Side-chain recognition of a Mor family protein by a minibinder

The target was a Mor transcription activator family protein from Enterobacterales, possibly a single domain of it. Its site was helical, running from M6 to F50 and mixing hydrophobic side chains with charged and polar ones.

Target sequence: MYISPMAIKRHKLYEEISKHVHAFVRSNGGDETFAEELSNGVVKLIANLFGGQNMTFPKDALYDMKYRDLILYKEYMGSKNIAVLSQKYGMSERGIRKVIERVREQLKTEKPSVKE

Starting binder, 93 residues: MSREEVERFVELLRRLVALFPERPEDLDPEELADRLTAFIVDQKKRGELDDGAAILLVKILGSIMAFYMDDPGPEEVAERLLERVLERLRRER

Every structure and binding outcome described here came from computation, and none from experiment. Each step edited the parent sequence, meaning the best binder up to that point.

1. The binder received F20→A, S63→G and F67→V. Loop residue F20 had rested on target L49. In helix 3, S63 had grazed target L13, E16 and I17, while F67 had packed against target M6, K9, R10, L13 and F50. Relative to the parent sequence, the variant was predicted to be a far poorer binder. No reliable pose emerged. Removing two aromatic rings probably cost packing, and glycine may have loosened the helix.

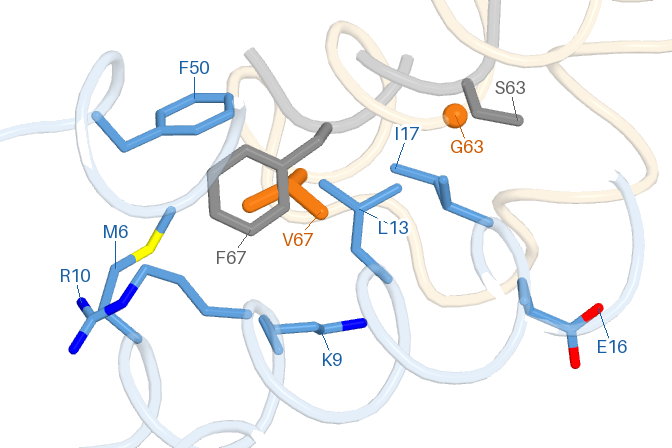
F67→V and S63→G near target M6, K9, R10, L13, E16, I17 and F50, with old side chains gray, new ones orange and target residues blue. Dashes in these pictures mark polar contacts in a single prediction; the text follows the consensus of the predictions, so the two can differ.

2. Helix 1 took R3→E, L13→F and R14→K. Binder L13 had lain against target V42 and binder R14 against target L45, whereas R3 had no steady partner. Predicted affinity went down. The complex could not be modelled with confidence, so crowding by the new phenylalanine was only one possible cause.

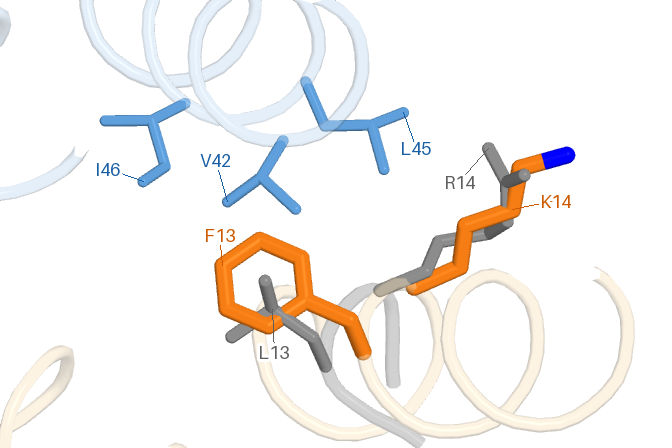
L13→F and R14→K beside target V42, L45 and I46.

3. The edits were M1→Q, E25→Y and P74→N. Binder M1 had packed on target F24 and shared a backbone hydrogen bond with target N28. Binder E25 had no lasting contact, and P74 had brushed target E16. The edits were expected to leave the binder holding the target much less tightly. Its placement became uncertain. Glutamine could still offer the backbone bond, so lost methionine packing or a disturbed fold seemed likelier causes.

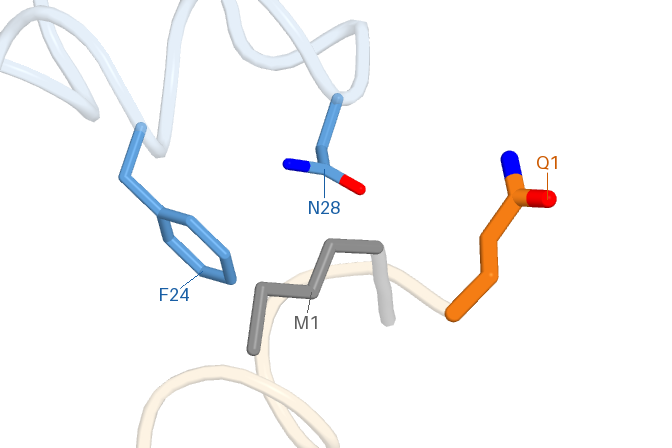
M1→Q near target F24 and N28, with the variant laid onto the earlier pose.

4. This step combined R3→F, I60→V and D70→E. Binder I60, in helix 3, had packed on target I17, and loop residue D70 had formed a salt bridge with target K9; R3 had no stable contact. When binding was computed, the result was a large loss against the parent sequence. No dependable pose remained. A shorter hydrophobic side chain and a longer acid may each have fitted their partners less well.

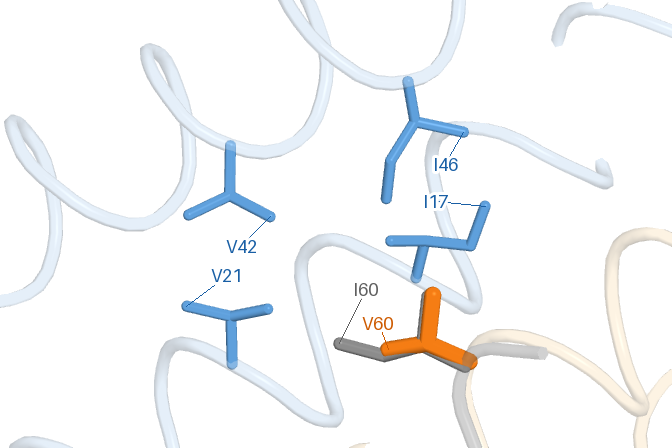
I60→V among target I17, V21, V42 and I46.

5. A single edit, S63→H, replaced the helix 3 serine that had only skimmed target L13, E16 and I17. As a result, predicted affinity was gained, and the variant became the parent sequence. The histidine packed on target E16, I17 and H20 and hydrogen-bonded to H20, although binder Y68 lost its packing on target F50. Imidazole offers both a flat face and polar nitrogens, which probably suited this partly polar patch beyond serine's reach.

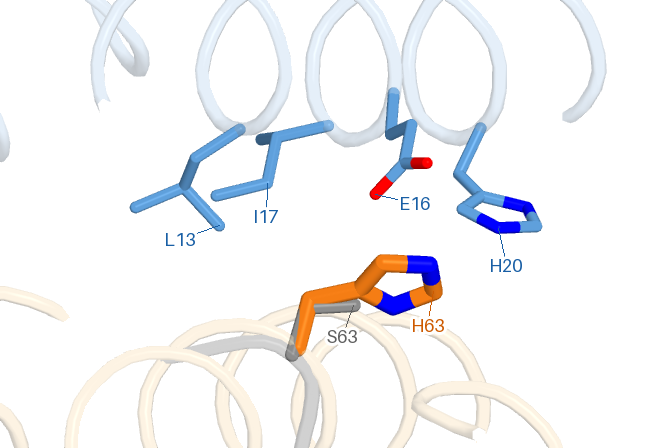
S63→H beside target L13, E16, I17 and H20.

6. Next came V6→I, K59→R and F67→Y. Binder V6, in helix 1, had touched target F34, and K59, in helix 3, had lain along target H20. Binder F67 had occupied its niche between target M6, K9, R10, L13 and F50. Compared with its parent, the variant was a far weaker binder in the prediction. It had no trustworthy pose. All three side chains had grown, so a snug interface may have been overfilled.

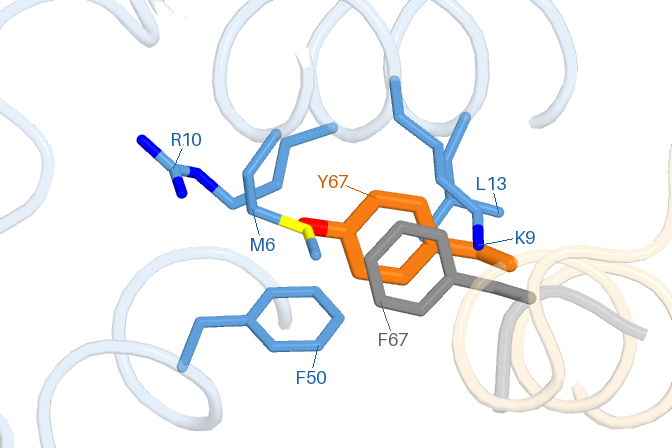
F67→Y near target M6, K9, R10, L13 and F50, with the variant laid onto the earlier pose.

7. The binder was given V10→W, E22→S and F67→M. V10 had been marginally in contact with target L38 and L45, and E22 with target Q53, while F67 had filled the niche beside target F50. Computed affinity fell steeply. No binding arrangement was well supported. Flexible methionine may have been a poor substitute for a rigid ring, or tryptophan too bulky for helix 1.

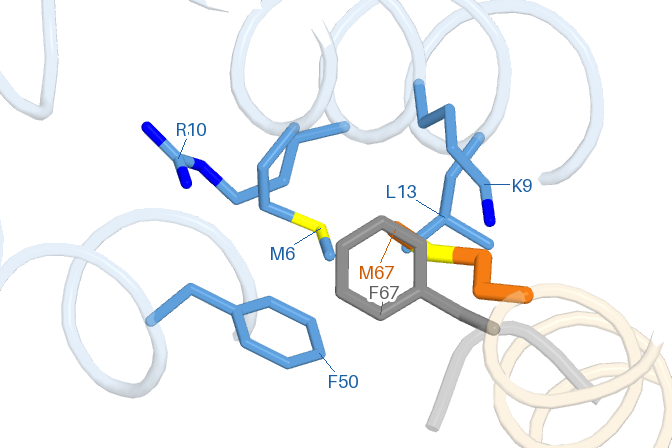
F67→M among target M6, K9, R10, L13 and F50.

8. The edits were L56→H, Y68→W and E75→N. In helix 3, L56 had covered target H20, V21 and F24, and Y68 had lightly met target L49 and F50. In helix 4, E75 had hydrogen-bonded to target H20. The variant was predicted to bind less tightly. The pose shifted: binder H56 met target A23 and F24, W68 packed on target F50, and N75 had no steady partner. Despite new contacts from binder M1, V6 and F9, binder L13 left target V42 and L45, and H63 left target I17. These losses and the missing hydrogen bond plausibly outweighed the gains.

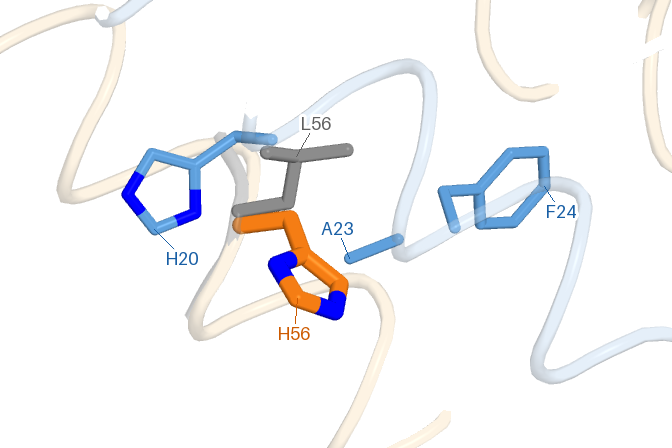
L56→H near target H20, A23 and F24, with the old binder laid onto the new pose.

9. This step made L13→Y, P24→Q and L56→N. Binder L13 had packed on target V42 and L45, and L56 on target H20, V21 and F24; loop residue P24 had no regular partner. Binding was assessed, and the prediction was a heavy loss. No convincing pose was found. A large, hydroxyl-bearing ring may have been ill suited to the aliphatic surface under position 13.

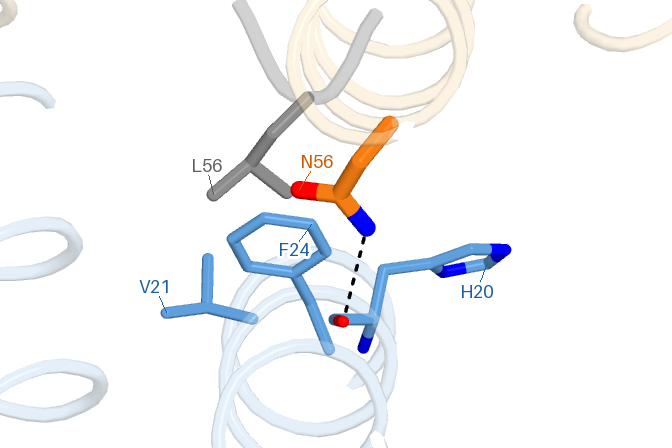
L56→N beside target H20, V21 and F24.

10. The lone edit G52→A added a methyl group in helix 3, where the glycine had only just reached target F24. With this change, much of the predicted affinity was lost. The binder could no longer be placed confidently. Glycine may have allowed a close approach to the target ring, or a backbone shape that alanine disfavors; the contacts could not settle which.

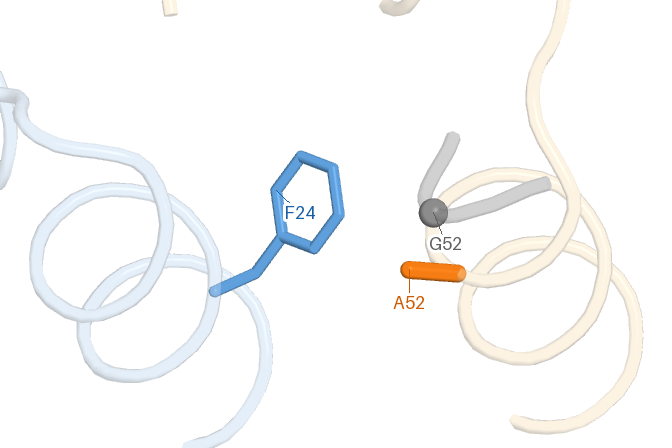
G52→A beside target F24.

11. The binder took M1→F, F9→I and I64→Q. M1 had lain on target F24 and F34, F9 had grazed target V42, and I64, in helix 3, had packed on target I46. Against the parent sequence, the modelled variant was a much poorer binder. Its pose was unresolved. A polar amide facing the hydrophobic target I46 was a plausible liability, though the edit was not isolated.

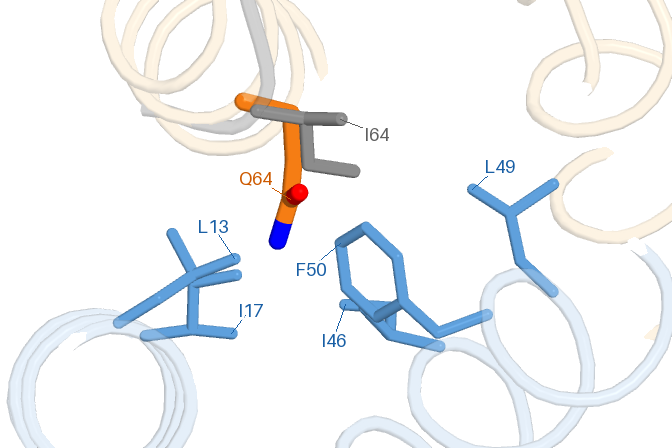
I64→Q near target L13, I17, I46, L49 and F50, with the variant laid onto the earlier pose.

12. The edit E30→A removed a charge from helix 2, at a position with no steady target contact. Predicted affinity stayed about level, and the parent sequence was retained. Alanine found no partner either, as expected for a position away from the interface.

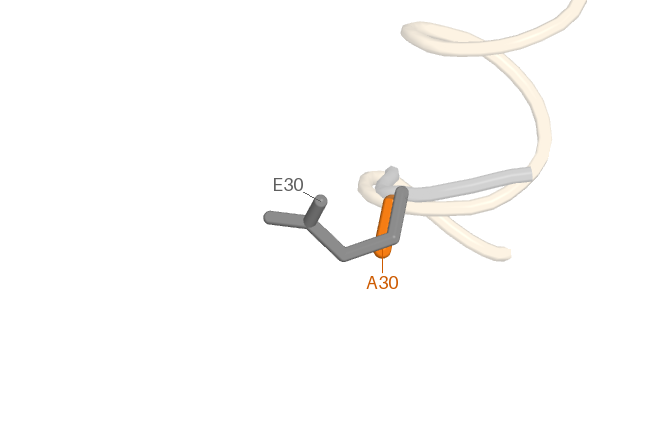
E30→A, with no target residue close enough to be drawn.

13. The edits were L13→M, A53→G and K59→R. Binder L13 had rested on target V42 and L45, A53 had brushed target F24, and K59 had packed on target H20. The prediction left the binder attached far more weakly. No credible pose was obtained. Methionine may have lacked leucine's branched fit, but glycine could also have weakened helix 3, and K59→R had appeared in another large loss.

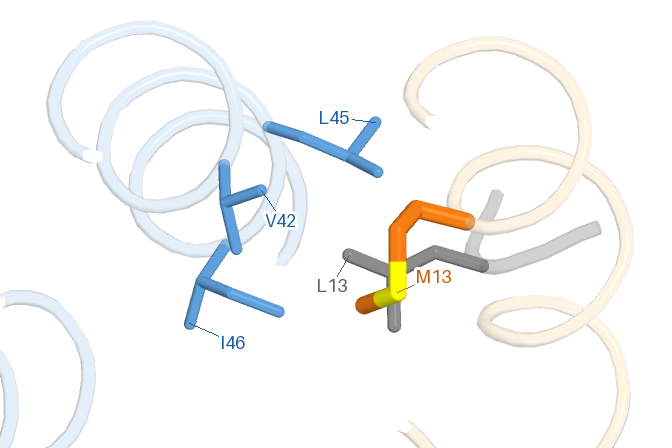
L13→M beside target V42, L45 and I46.

14. This step joined L56→V, K59→H and D70→E. Binder L56 had spanned target H20, V21 and F24, K59 had met target H20, and D70 had paired with target K9. The binding calculation returned a loss relative to the parent. Binder V56 kept only target F24, H59 still touched target H20, and E70 made no steady contact. Binder Y68 regained target F50, but H63 lost target I17. The broken salt bridge was a likely contributor, suggesting that the acid's length mattered as well as its charge.

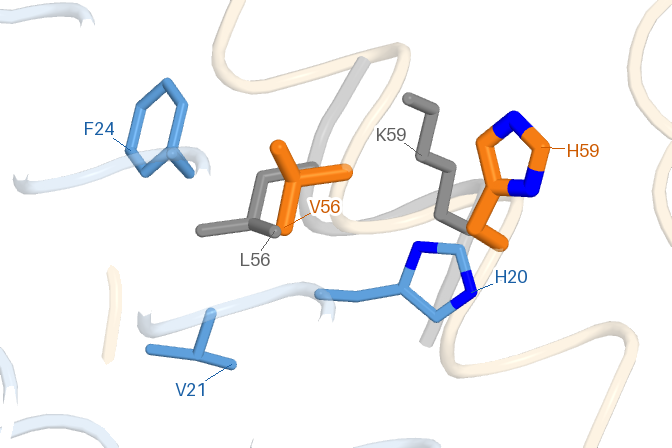
L56→V and K59→H beside target H20, V21 and F24.

15. The binder received R14→Q, K59→E and D70→T, at positions that had engaged target L45, H20 and K9, respectively. In consequence, computed affinity dropped sharply. Binder Q14 preserved the packing on target L45, but E59 scarcely reached target H20 and T70 had no partner. A new backbone hydrogen bond from binder F67 to target K9 apparently could not make up for the lost ion pair and packing.

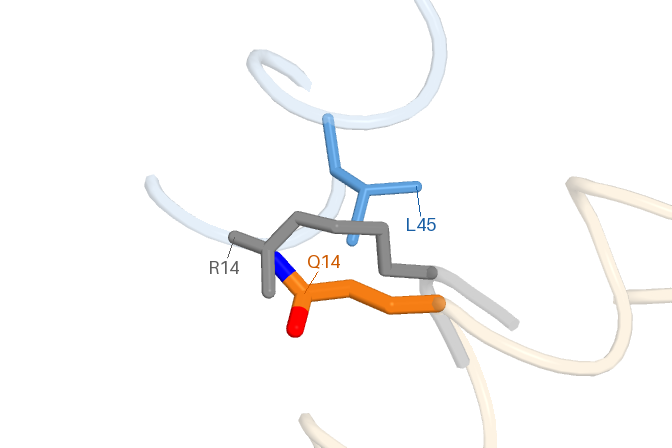
R14→Q beside target L45.

16. The edits were V6→G, E22→R and I64→L. Binder V6 had packed on target F34, E22 had skimmed target Q53, and I64 had rested on target I46. Relative to the parent sequence, the variant was predicted to be a far better binder, and all three edits were carried forward. Binder L64 reached both target I46 and L49, G6 lay lightly against target F34 and L38, and R22 had no steady partner. Binder M1 regained its backbone bond to target N28, while H63 lost target I17. Leucine's branching may have fitted the hydrophobic patch better, and glycine may have let helix 1 settle, but no edit could be credited alone.

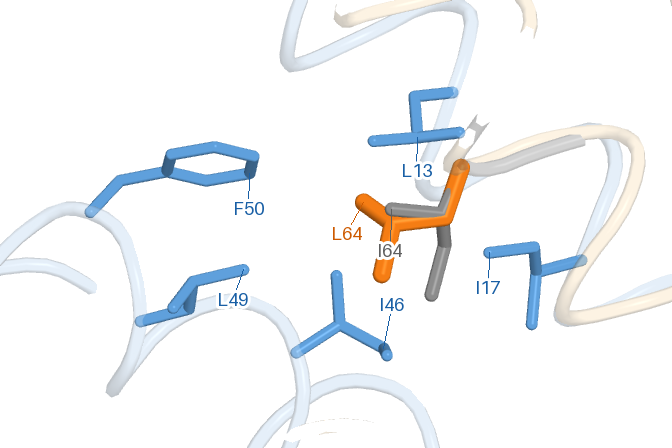
I64→L among target L13, I17, I46, L49 and F50.

17. Next came R3→K, V17→I and L56→E. In this parent, binder R3 had packed on target F34 and formed a salt bridge with target E37. Binder V17 had touched target L49, and L56 target H20, V21 and F24. Modelled affinity declined. Binder K3 merely grazed target F34, while I17 added target L45. Binder E56 kept target H20 and F24 and hydrogen-bonded to the backbone of V21. Binder M1 and F9 gained contacts, but K59 left target H20 and L64 left target I46. Those losses, with the salt bridge, probably tipped the balance.

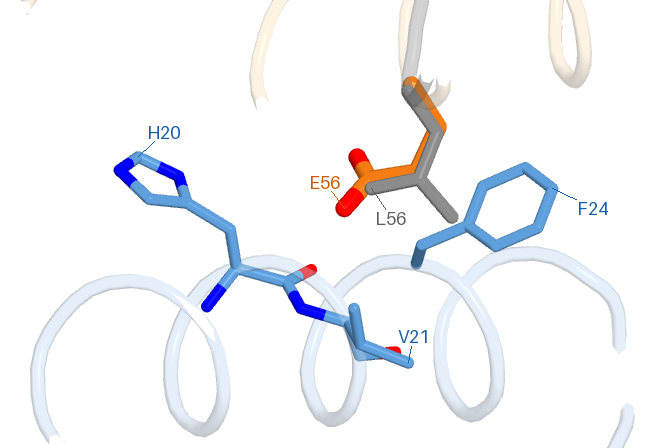
L56→E beside target H20, V21 and F24.

18. The binder took R3→Y, G52→I and Y68→I. R3 had engaged target F34 and E37, G52 had been close to target F24, and Y68 had covered target L49 and F50. Far looser binding was predicted. Binder Y3 kept both partners, with a hydrogen bond replacing the salt bridge; I52 packed on target F24; and I68 kept only target F50. Binder R22 and L64 also reached F50. However, binder M1 lost its bond to target N28, and L56 and K59 left target H20. Bulk at position 52 may have pried helix 3 away, consistent with the alanine result.

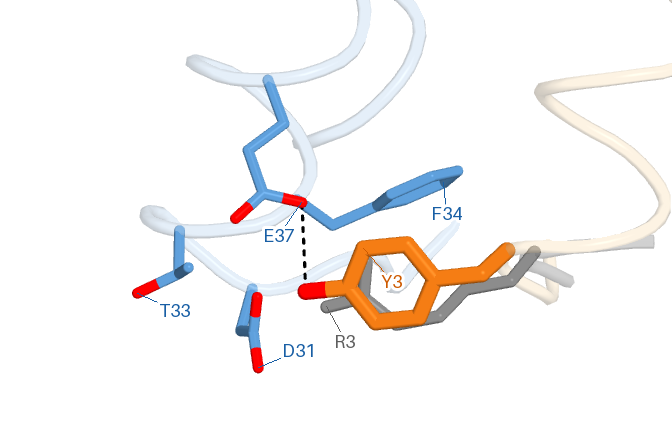
R3→Y near target D31, T33, F34 and E37.

19. The single edit L56→T replaced the leucine lying across target H20, V21 and F24. Predicted binding was on a par with the parent sequence, which was kept. Threonine touched only target F24. Binder M1 gained target V25 and N28, and F9 gained target F24, while binder L13 lost target L45 and H63 lost its packing on target H20. The exchanges apparently balanced, so earlier losses involving position 56 could not simply be blamed on removing leucine.

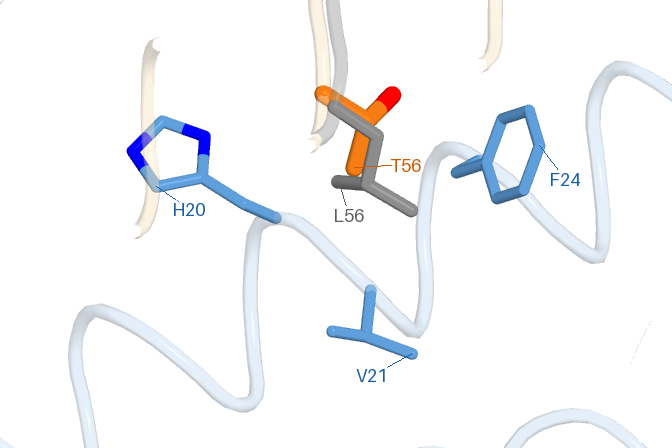
L56→T beside target H20, V21 and F24.

The best design was that of step 16, carrying V6→G, E22→R, S63→H and I64→L. Its modelled interface was confident, and its predicted binding far exceeded that of the starting binder.

Final sequence: MSREEGERFVELLRRLVALFPRRPEDLDPEELADRLTAFIVDQKKRGELDDGAAILLVKILGHLMAFYMDDPGPEEVAERLLERVLERLRRER

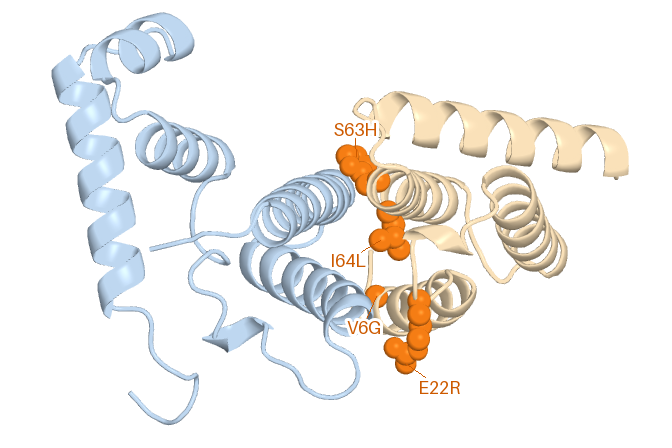
The whole final complex, with the target pale blue, the binder pale orange and side chains that differ from the start as orange spheres.

The predictions favored closely fitted hydrophobic side chains on binder helices 1 and 3. These were L13 against target V42 and L45, V17 against target L49, I60 against target I17 and V21, and L64 against target I46 and L49. Aromatic F67 filled the niche between target M6, K9, R10, L13 and F50, with Y68 beside it. At the other end, binder M1 covered target F24 and F34 and bonded through its backbone to target N28.

Around this core, the predictions favored polar residues of the right reach: histidine at 63 for target E16 and H20, lysine at 59 along target H20, arginine at 3 for target E37, and aspartate at 70 for target K9. Position 56 tolerated threonine as well as leucine, and position 30 tolerated alanine. The clearest thing to avoid was a side chain in place of G52. Replacing binder L13, K59, F67 or D70, even conservatively, also accompanied predicted losses, though always alongside other edits.